Biochemist: The target is mouse TLD domain-containing protein 2 (Tldc2): MEDTLSGEEGEEEEEEEPAPAPAPQDPVEPQLTEASQVLGASEIKQLSLHLPPRVTGHPWSLVFCTSRDGFSLRRLYRQMEGHSGPVLLLLRDQDGQMFGAFSSSAIRLSKGFYGTGETFLFSFSPQLKVFKWTGHNSFFVKGDLDSLMMGSGSGQFGLWLDGDLYHGGSYPCATFNNEVLARREQFCIKELEAWVLS

The starting binder is a nanobody: EVQLLESGGGEVQPGGSLRLSCAASGFTFDDYAISWYRQAPGKQREWVSTIYSGGSTNYAESVKGRFTISRDNAKNTLYLQMSSLRAEDTAVYYCATDEWDSSGEYFDYWGQGTLVTVKP

Modelled complex:
């Protein structure tokens, strides 16, 4: 028959808060040496929260922009000389979409892929999405005279830019498991900026 | 040796027009993108327009609809037709091209510039 034990309860008020408090606040707005033509203050603040700790507090220095320096990948490589990185590439396309990449090191001509897993892609559609390294390969950045590629796998690039910095493409790739960064896989660049965060 | 020589600058009234020329020599003109830049006194140089080897063109927003870039490959000459000129178009105008060679060296070629003054 019969032996029943009721469970006792002891309810503790040790439950965690419904949402954790934000991490201790650094000044969350980075110092830019000049105004960006791609991102506004809100976007800059959102993106800065995803940057690796080693760049927190460093000013962003504009080293290349298409409206000043022209639509030329070769000139981008030239303006990158003497800089070790890290770099933010900020793009606005002709449809007004904002997207880009963080590179762990300077953008340069290379024979193969280089960089580290700190590298990521991002888009604002309209909410910020960050696509971090998956660990599936190490195809972070490759710089050719006539194209710049970031992220690869299965013959597709996460971000691809032509030598004129006018046409580009974005496909999901194994490196970042990203979504298409622009509205469509093919896009035309309205403005590109390269910022060094040292 | 690569040479780029601008001409056609001068003084003009607001709303006026000028045509700039850039005579090129010392390279295979047809194979290169060539651009116009400008620099107003005390300002950073800014990009104005590019014509690519395939003939497509691109313009800074501040000049779209007012300036037209063109090239004559038979004469190795780049042109900039400027119309509806404004005071803020006052600058020294440069033509420029560049390349990275197969050994990884960068070559940056600029003309000496031609002055455009839009009188108030």
């Amino acid at each position: 028959m019969e032996d029943t034990l009721s469970g006792e309860e002891g309810e503790e008020e040790e439950e965690e808060e419904p949402a954790p408090a934000p991490a201790p606040q650094d000044p969350v707005e980075p110092q830019l040496t000049e105004a960006s033509q791609v991102l506004g203050a809100s976007e800059i603040k959102q993106l800065s929260l995803h940057l690796p700790p080693r760049v927190t507090g460093h000013p962003w220095s504009l080293v290349f922009c298409t409206s000043r320096d022209g639509f030329s990948l070769r000139r981008l490589y030239r303006q990158m000389e003497g800089h070790s990185g890290p770099v933010l590439l900020l793009l606005r396309d002709q449809d007004g979409q904002m997207f880009g990449a963080f590179s762990s090191s300077a953008i340069r001509l290379s024979k193969g892929f280089y960089g580290t897993g700190e590298t990521f892609l991002f888009s604002f559609s309209p909410q910020l999405k960050v696509f971090k390294w998956t660990g599936h390969n190490s195809f972070f950045v490759k710089g050719d005279l006539d194209s710049l590629m970031m992220g690869s796998g299965s013959g597709q690039f996460g971000l691809w830019l032509d030598g004129d910095l006018y046409h580009g493409g974005s496909y999901p790739c194994a490196t970042f498991n990203n979504e298409v960064l622009a509205r469509r896989e093919q896009f035309c660049i309205k403005e590109l900026e390269a910022w060094v965060l040292s | 040796e690569v040479q780029l020589l601008e001409s056609g600058g001068g003084e003009v009234q607001p709303g006026g027009s000028l045509r700039l020329s850039c005579a090129a020599s010392g390279f295979t003109f047809d194979d290169y993108a060539i651009s116009w830049y400008r620099q107003a006194p005390g300002k950073q140089r800014e990009w104005v327009s590019t014509i690519y080897s395939g003939g497509s063109t691109n313009y800074a927003e501040s000049v779209k609809g007012r300036f037209t870039i063109s090239r004559d490959n038979a004469k190795n000459t780049l042109y900039l037709q400027m119309s509806s000129l404004r005071a803020e178009d006052t600058a020294v105008y440069y033509c420029a091209t560049d390349e990275w060679d197969s050994s990884g060296e960068y070559f940056d070629y600029w003309g000496q510039g031609t002055l455009v003054t839009v009188k108030p």

Which part of the target are we looking at?

Structural biologist: A site built from helical residues T66 to D69, R74, R75, Y77 and R78, and loop residues G70 to S72, E81, L109, L145, G163, D164 and Y166. Numbering runs sequentially along each chain, with no antibody scheme. All structures and outcomes here are computed predictions, not laboratory measurements.

Biochemist: Each round builds on the best design so far. What does Y106F, in the binder's CDR3, do?

Structural biologist: It ranks worse than the start. The swap removes the ring's hydroxyl, but neither version is placed reliably on the target, so contacts cannot explain the drop.

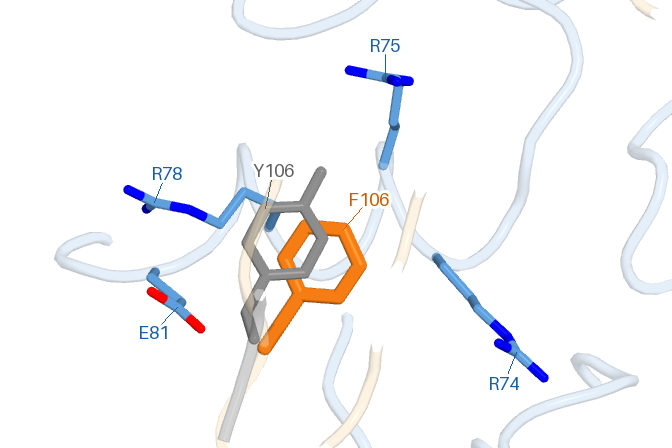
Y106F with target R74, R75, R78 and E81, showing the old side chain in gray, the new one in orange and target residues in blue. Only one of the repeated predictions is pictured each time, with dashes for its possible hydrogen bonds; the text counts only contacts that most of the models share.

Biochemist: What about E99V, W100Y and E105T together in CDR3?

Structural biologist: That is a poorer predicted binder than the start. Two negative charges go and an aromatic side chain shrinks, again without a trustworthy pose to interpret.

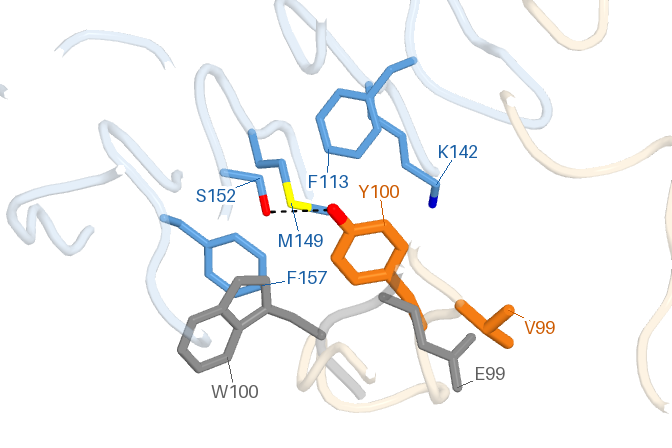
W100Y and E99V, with the old binder laid onto the new pose, beside target F113, K142, M149, S152 and F157.

Biochemist: And E99Y alone?

Structural biologist: The predicted effect is negative. Trading this CDR3 acid for an aromatic ring leaves the binder's placement uncertain, and the start remains the best design so far.

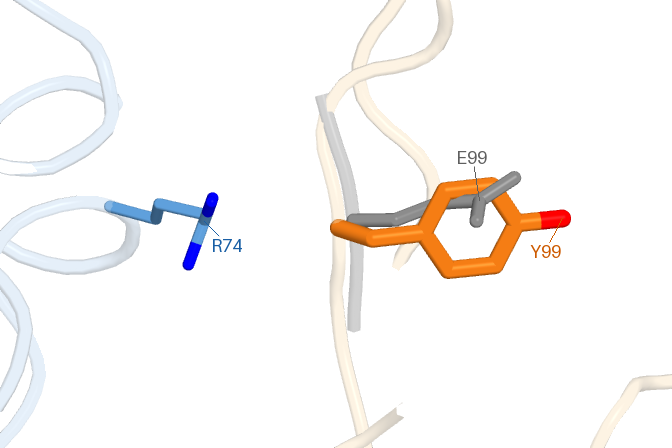
E99Y with target R74.

Biochemist: How does A33E in CDR1 fare with W100Y and Y106W in CDR3?

Structural biologist: It ranks far better, and all three swaps carry forward. Where there was no dependable pose, there is now a defined interface. Binder E33 hydrogen-bonds to target S72 and rests against target R74. Binder Y100 lies on target L109 and L145, while binder W106 spreads across those leucines and target R74, Y77, R78 and E81.

An acid plausibly suits this arginine-rich neighborhood, and a broad indole can cover both leucines and the carbon stems of charged side chains. This round cannot divide the credit among the swaps.

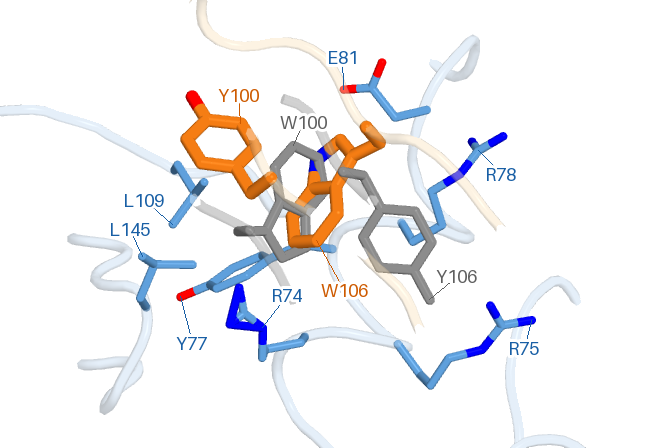
W100Y and Y106W with target R74, R75, Y77, R78, E81, L109 and L145.

Biochemist: What happens with S35H in CDR1 and E105K in CDR3?

Structural biologist: The ranking is about level, so the pair is not kept. Binder S35 has no consistent partner, whereas H35 leans on target R75. Binder K105 grazes target E81, where E105 had no lasting contact. Hydrogen bonds appear from binder Y37 to target R75 and from the backbone of binder W106 to target E81. However, binder Y52 loses its hydrogen bond to the backbone of target D164, and binder D108 stops packing against target R78. The gains and losses may cancel.

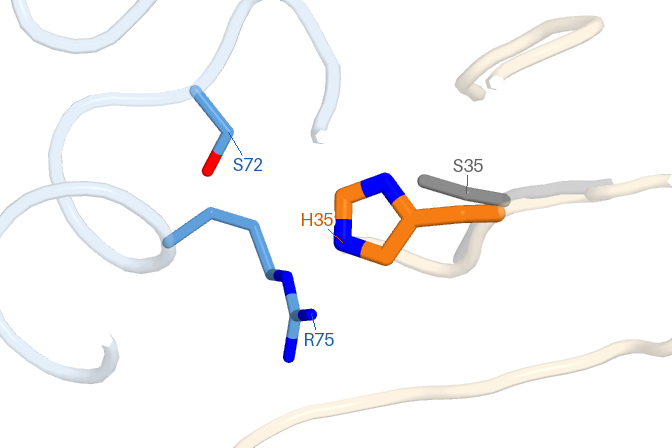
S35H with target S72 and R75.

Biochemist: Suppose the swaps are E33A, W106Y and F107T.

Structural biologist: The design is predicted to bind far more weakly. Binder A33 loses the glutamate's contacts with target S72 and R74, and binder Y106 retains only target R78 from the tryptophan's patch. Neighboring position 107 has no regular partner either way. Binder D108 also loses its salt bridge to target R78. New contacts, including binder Y100 against target R74, apparently fail to compensate.

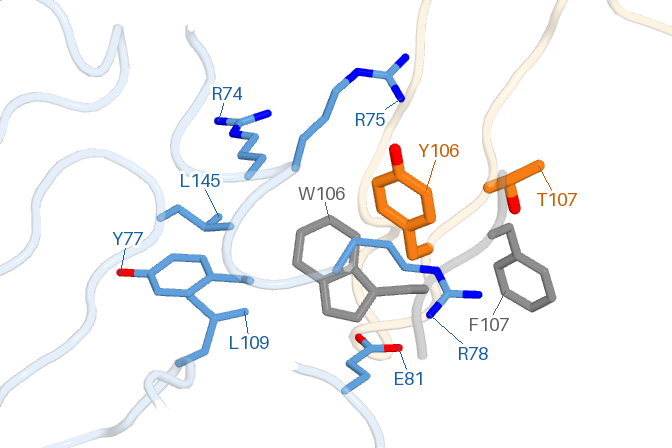
W106Y and F107T with target R74, R75, Y77, R78, E81, L109 and L145.

Biochemist: What does W106Y do by itself?

Structural biologist: It ranks worse, so W106 stays. The tyrosine reaches target R74 and R78 but gives up Y77, E81 and both leucines. The wider interface shifts too: binder R45 gains a salt bridge to target D69, while binder D108 loses its bridge to target R78. A smaller ring with a polar tip may suit the leucine patch poorly. The milder drop suggests that E33A, F107T or both added to the previous round's loss.

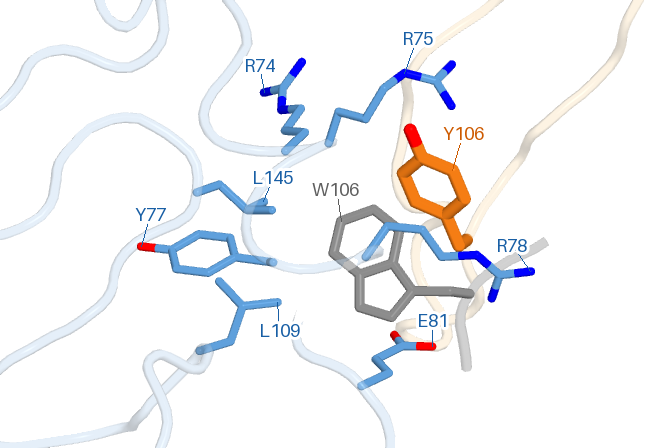
W106Y with target R74, R75, Y77, R78, E81, L109 and L145.

Biochemist: How about D30S and S35H in CDR1, with F107T?

Structural biologist: The predicted effect is slightly positive, making this the best design so far. Binder positions 30 and 107 have no stable target contact before or after. Binder H35 reaches target R75, unlike the serine, and binder Y37 gains a hydrogen bond to that arginine. Meanwhile, binder W47 loses a backbone hydrogen bond to target S67, and binder D108 loses packing against target R78. Enclosing R75 may help, but S35H also appeared in a level round, so it cannot claim the gain.

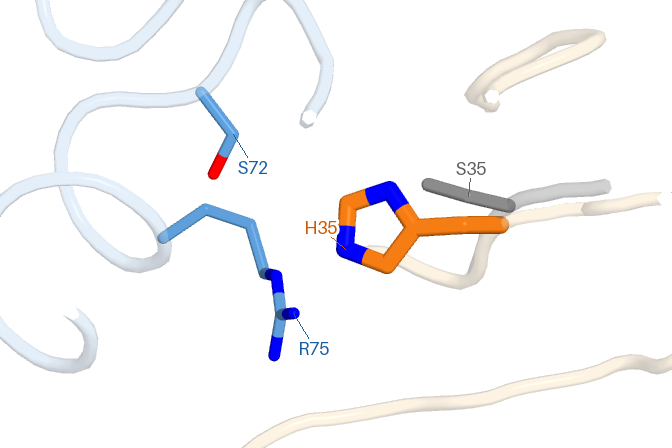
S35H with target S72 and R75.

Biochemist: What comes of H35S with W106F?

Structural biologist: Predicted binding is essentially unchanged, and neither swap is adopted. Binder S35 gives up the histidine's contact with target R75, and binder Y37 loses its hydrogen bond there. Binder F106 covers the same target residues as tryptophan, and its backbone hydrogen-bonds to target E81.

That suggests tyrosine's difficulty lies more in its hydroxyl than its size. Still, Y106F ranked worse in the starting design, so any such preference seems to depend on the surrounding interface.

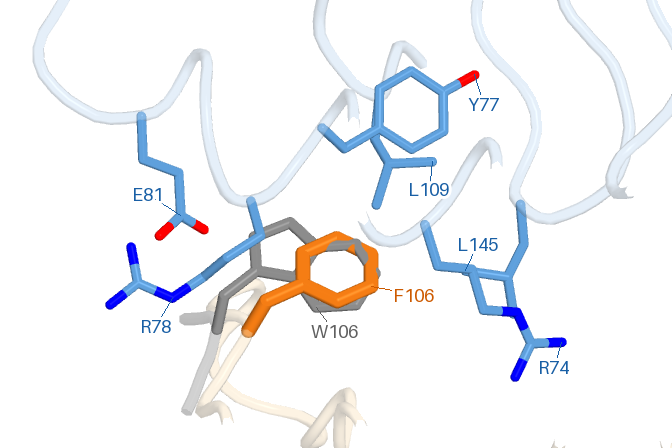
W106F with target R74, Y77, R78, E81, L109 and L145.

Biochemist: And H35S and W106F combined with D98E in CDR3?

Structural biologist: This ranks about the same as the best design so far, which stands. Binder D98 lies against target R75 and forms a salt bridge with it. The longer E98 preserves both interactions and also touches target R78. Binder F106 again covers the tryptophan's patch, and binder S35 loses touch with target R75. Either acid seems acceptable at 98 in this combination.

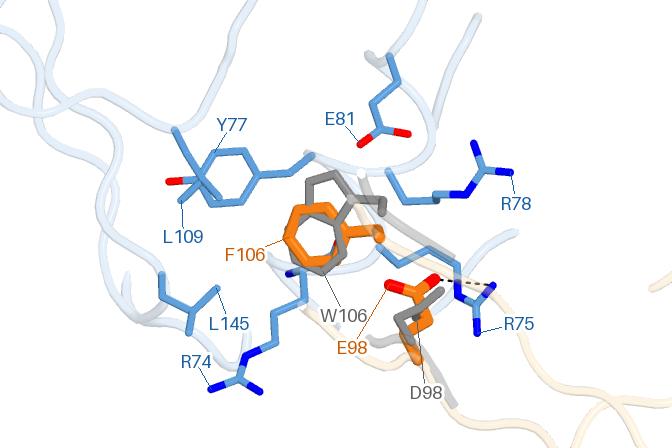
W106F and D98E with target R74, R75, Y77, R78, E81, L109 and L145.

Biochemist: What is the effect of E33R in CDR1 with D108W in CDR3?

Structural biologist: The design is far less likely to bind, by the model. Beforehand, binder E33 hydrogen-bonds to target S72, and binder D108 forms salt bridges with target R75 and R78. Afterward, no convincing pose remains. Removing two acids and adding a positive charge near arginines is a plausible cause, though bulk could matter too, and neither swap is isolated.

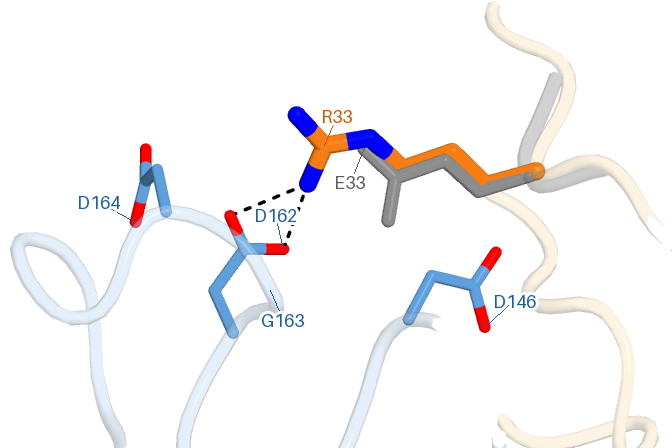
E33R, with the old binder laid onto the new pose, beside target D146, D162, G163 and D164.

Biochemist: How do T97V and E105K, both in CDR3, fare?

Structural biologist: They give a slightly better predicted binder, and both carry forward. Neither threonine nor valine at binder 97 engages the target consistently, and binder 105 only brushes target E81 before and after. Binder D108 regains its packing against target R78. Lysine might ease repulsion from E81, or valine might steady the loop's base, but E105K was also part of a level round, and the contacts do not settle it.

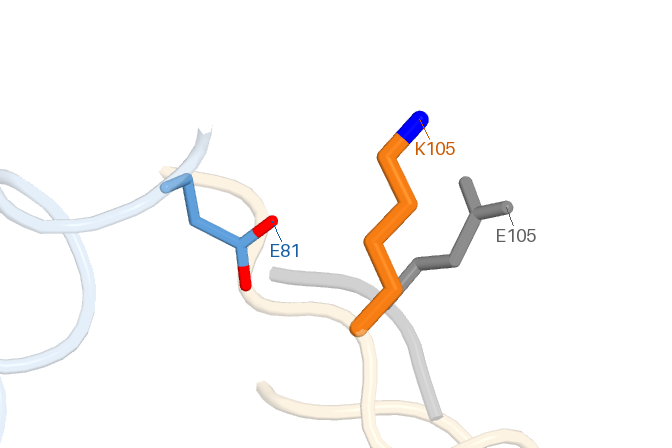
E105K with target E81.

Biochemist: What about D108E?

Structural biologist: It is predicted to bind more weakly, so the aspartate stays. Binder E108 keeps the salt bridges to target R75 and R78 and now lies against both. Binder D98 gains contact with target R78, but binder W106 loses it, and binder Q44 leaves target R68. Since the charge is unchanged, the extra methylene may be disturbing the fit around R78.

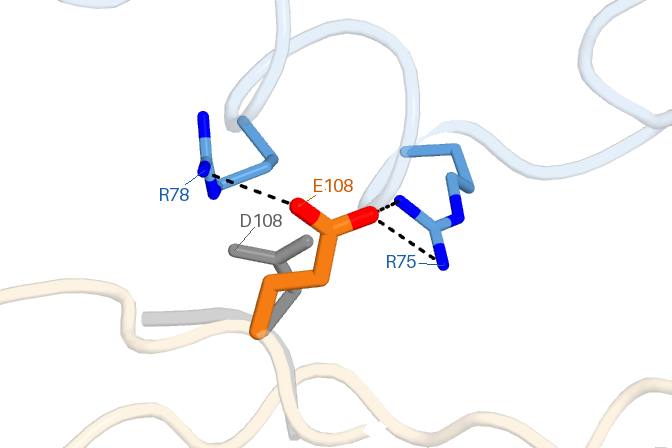
D108E with target R75 and R78.

Biochemist: And E33L in CDR1, with D98W and T107W in CDR3?

Structural biologist: That ranks far worse. The binder no longer has a credible placement, where previously its E33 hydrogen-bonded to target S72, its D98 paired with target R75 and its T107 skimmed target R78. Replacing acids with hydrophobic groups probably spoils the charge match, although the individual effects cannot be separated.

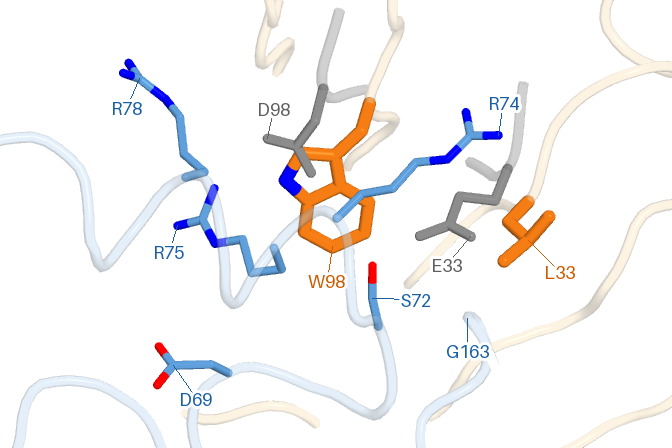
D98W and E33L with target D69, S72, R74, R75, R78 and G163.

Biochemist: Which design comes out best overall?

Structural biologist: The one carrying D30S, A33E, S35H, T97V, W100Y, E105K, Y106W and F107T. It ranks far better than the start and has a confidently predicted interface. Its sequence is: EVQLLESGGGEVQPGGSLRLSCAASGFTFSDYEIHWYRQAPGKQREWVSTIYSGGSTNYAESVKGRFTISRDNAKNTLYLQMSSLRAEDTAVYYCAVDEYDSSGKWTDYWGQGTLVTVKP

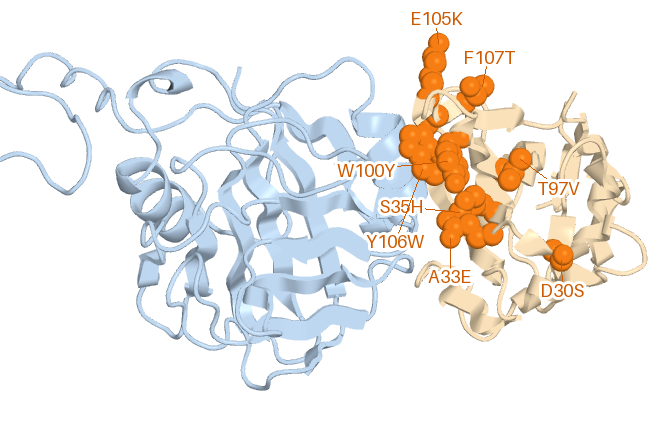
The final complex, with the target pale blue, the binder pale orange and side chains that differ from the start as orange spheres.

Biochemist: So what does this target want from a binder?

Structural biologist: The predictions favor acids around its arginine-rich helix: binder D98 against target R75, binder D108 bridging target R75 and R78, and binder E33 hydrogen-bonding to target S72. They also favor aromatics over target L109 and L145, supplied by binder Y100 and W106. Phenylalanine at 106 and glutamate at 98 appear tolerable in the combinations tried.

Binder Y37, Q44 and W47 in the framework, with Y52 in CDR2, complete the modelled interface along target R68 to F71, R75 and D164, though no swap tests them.

The predictions argue against tyrosine at 106 in this interface, against lengthening D108, and against combinations that replace the acids at 33, 98 or 108 with hydrophobic or positive side chains.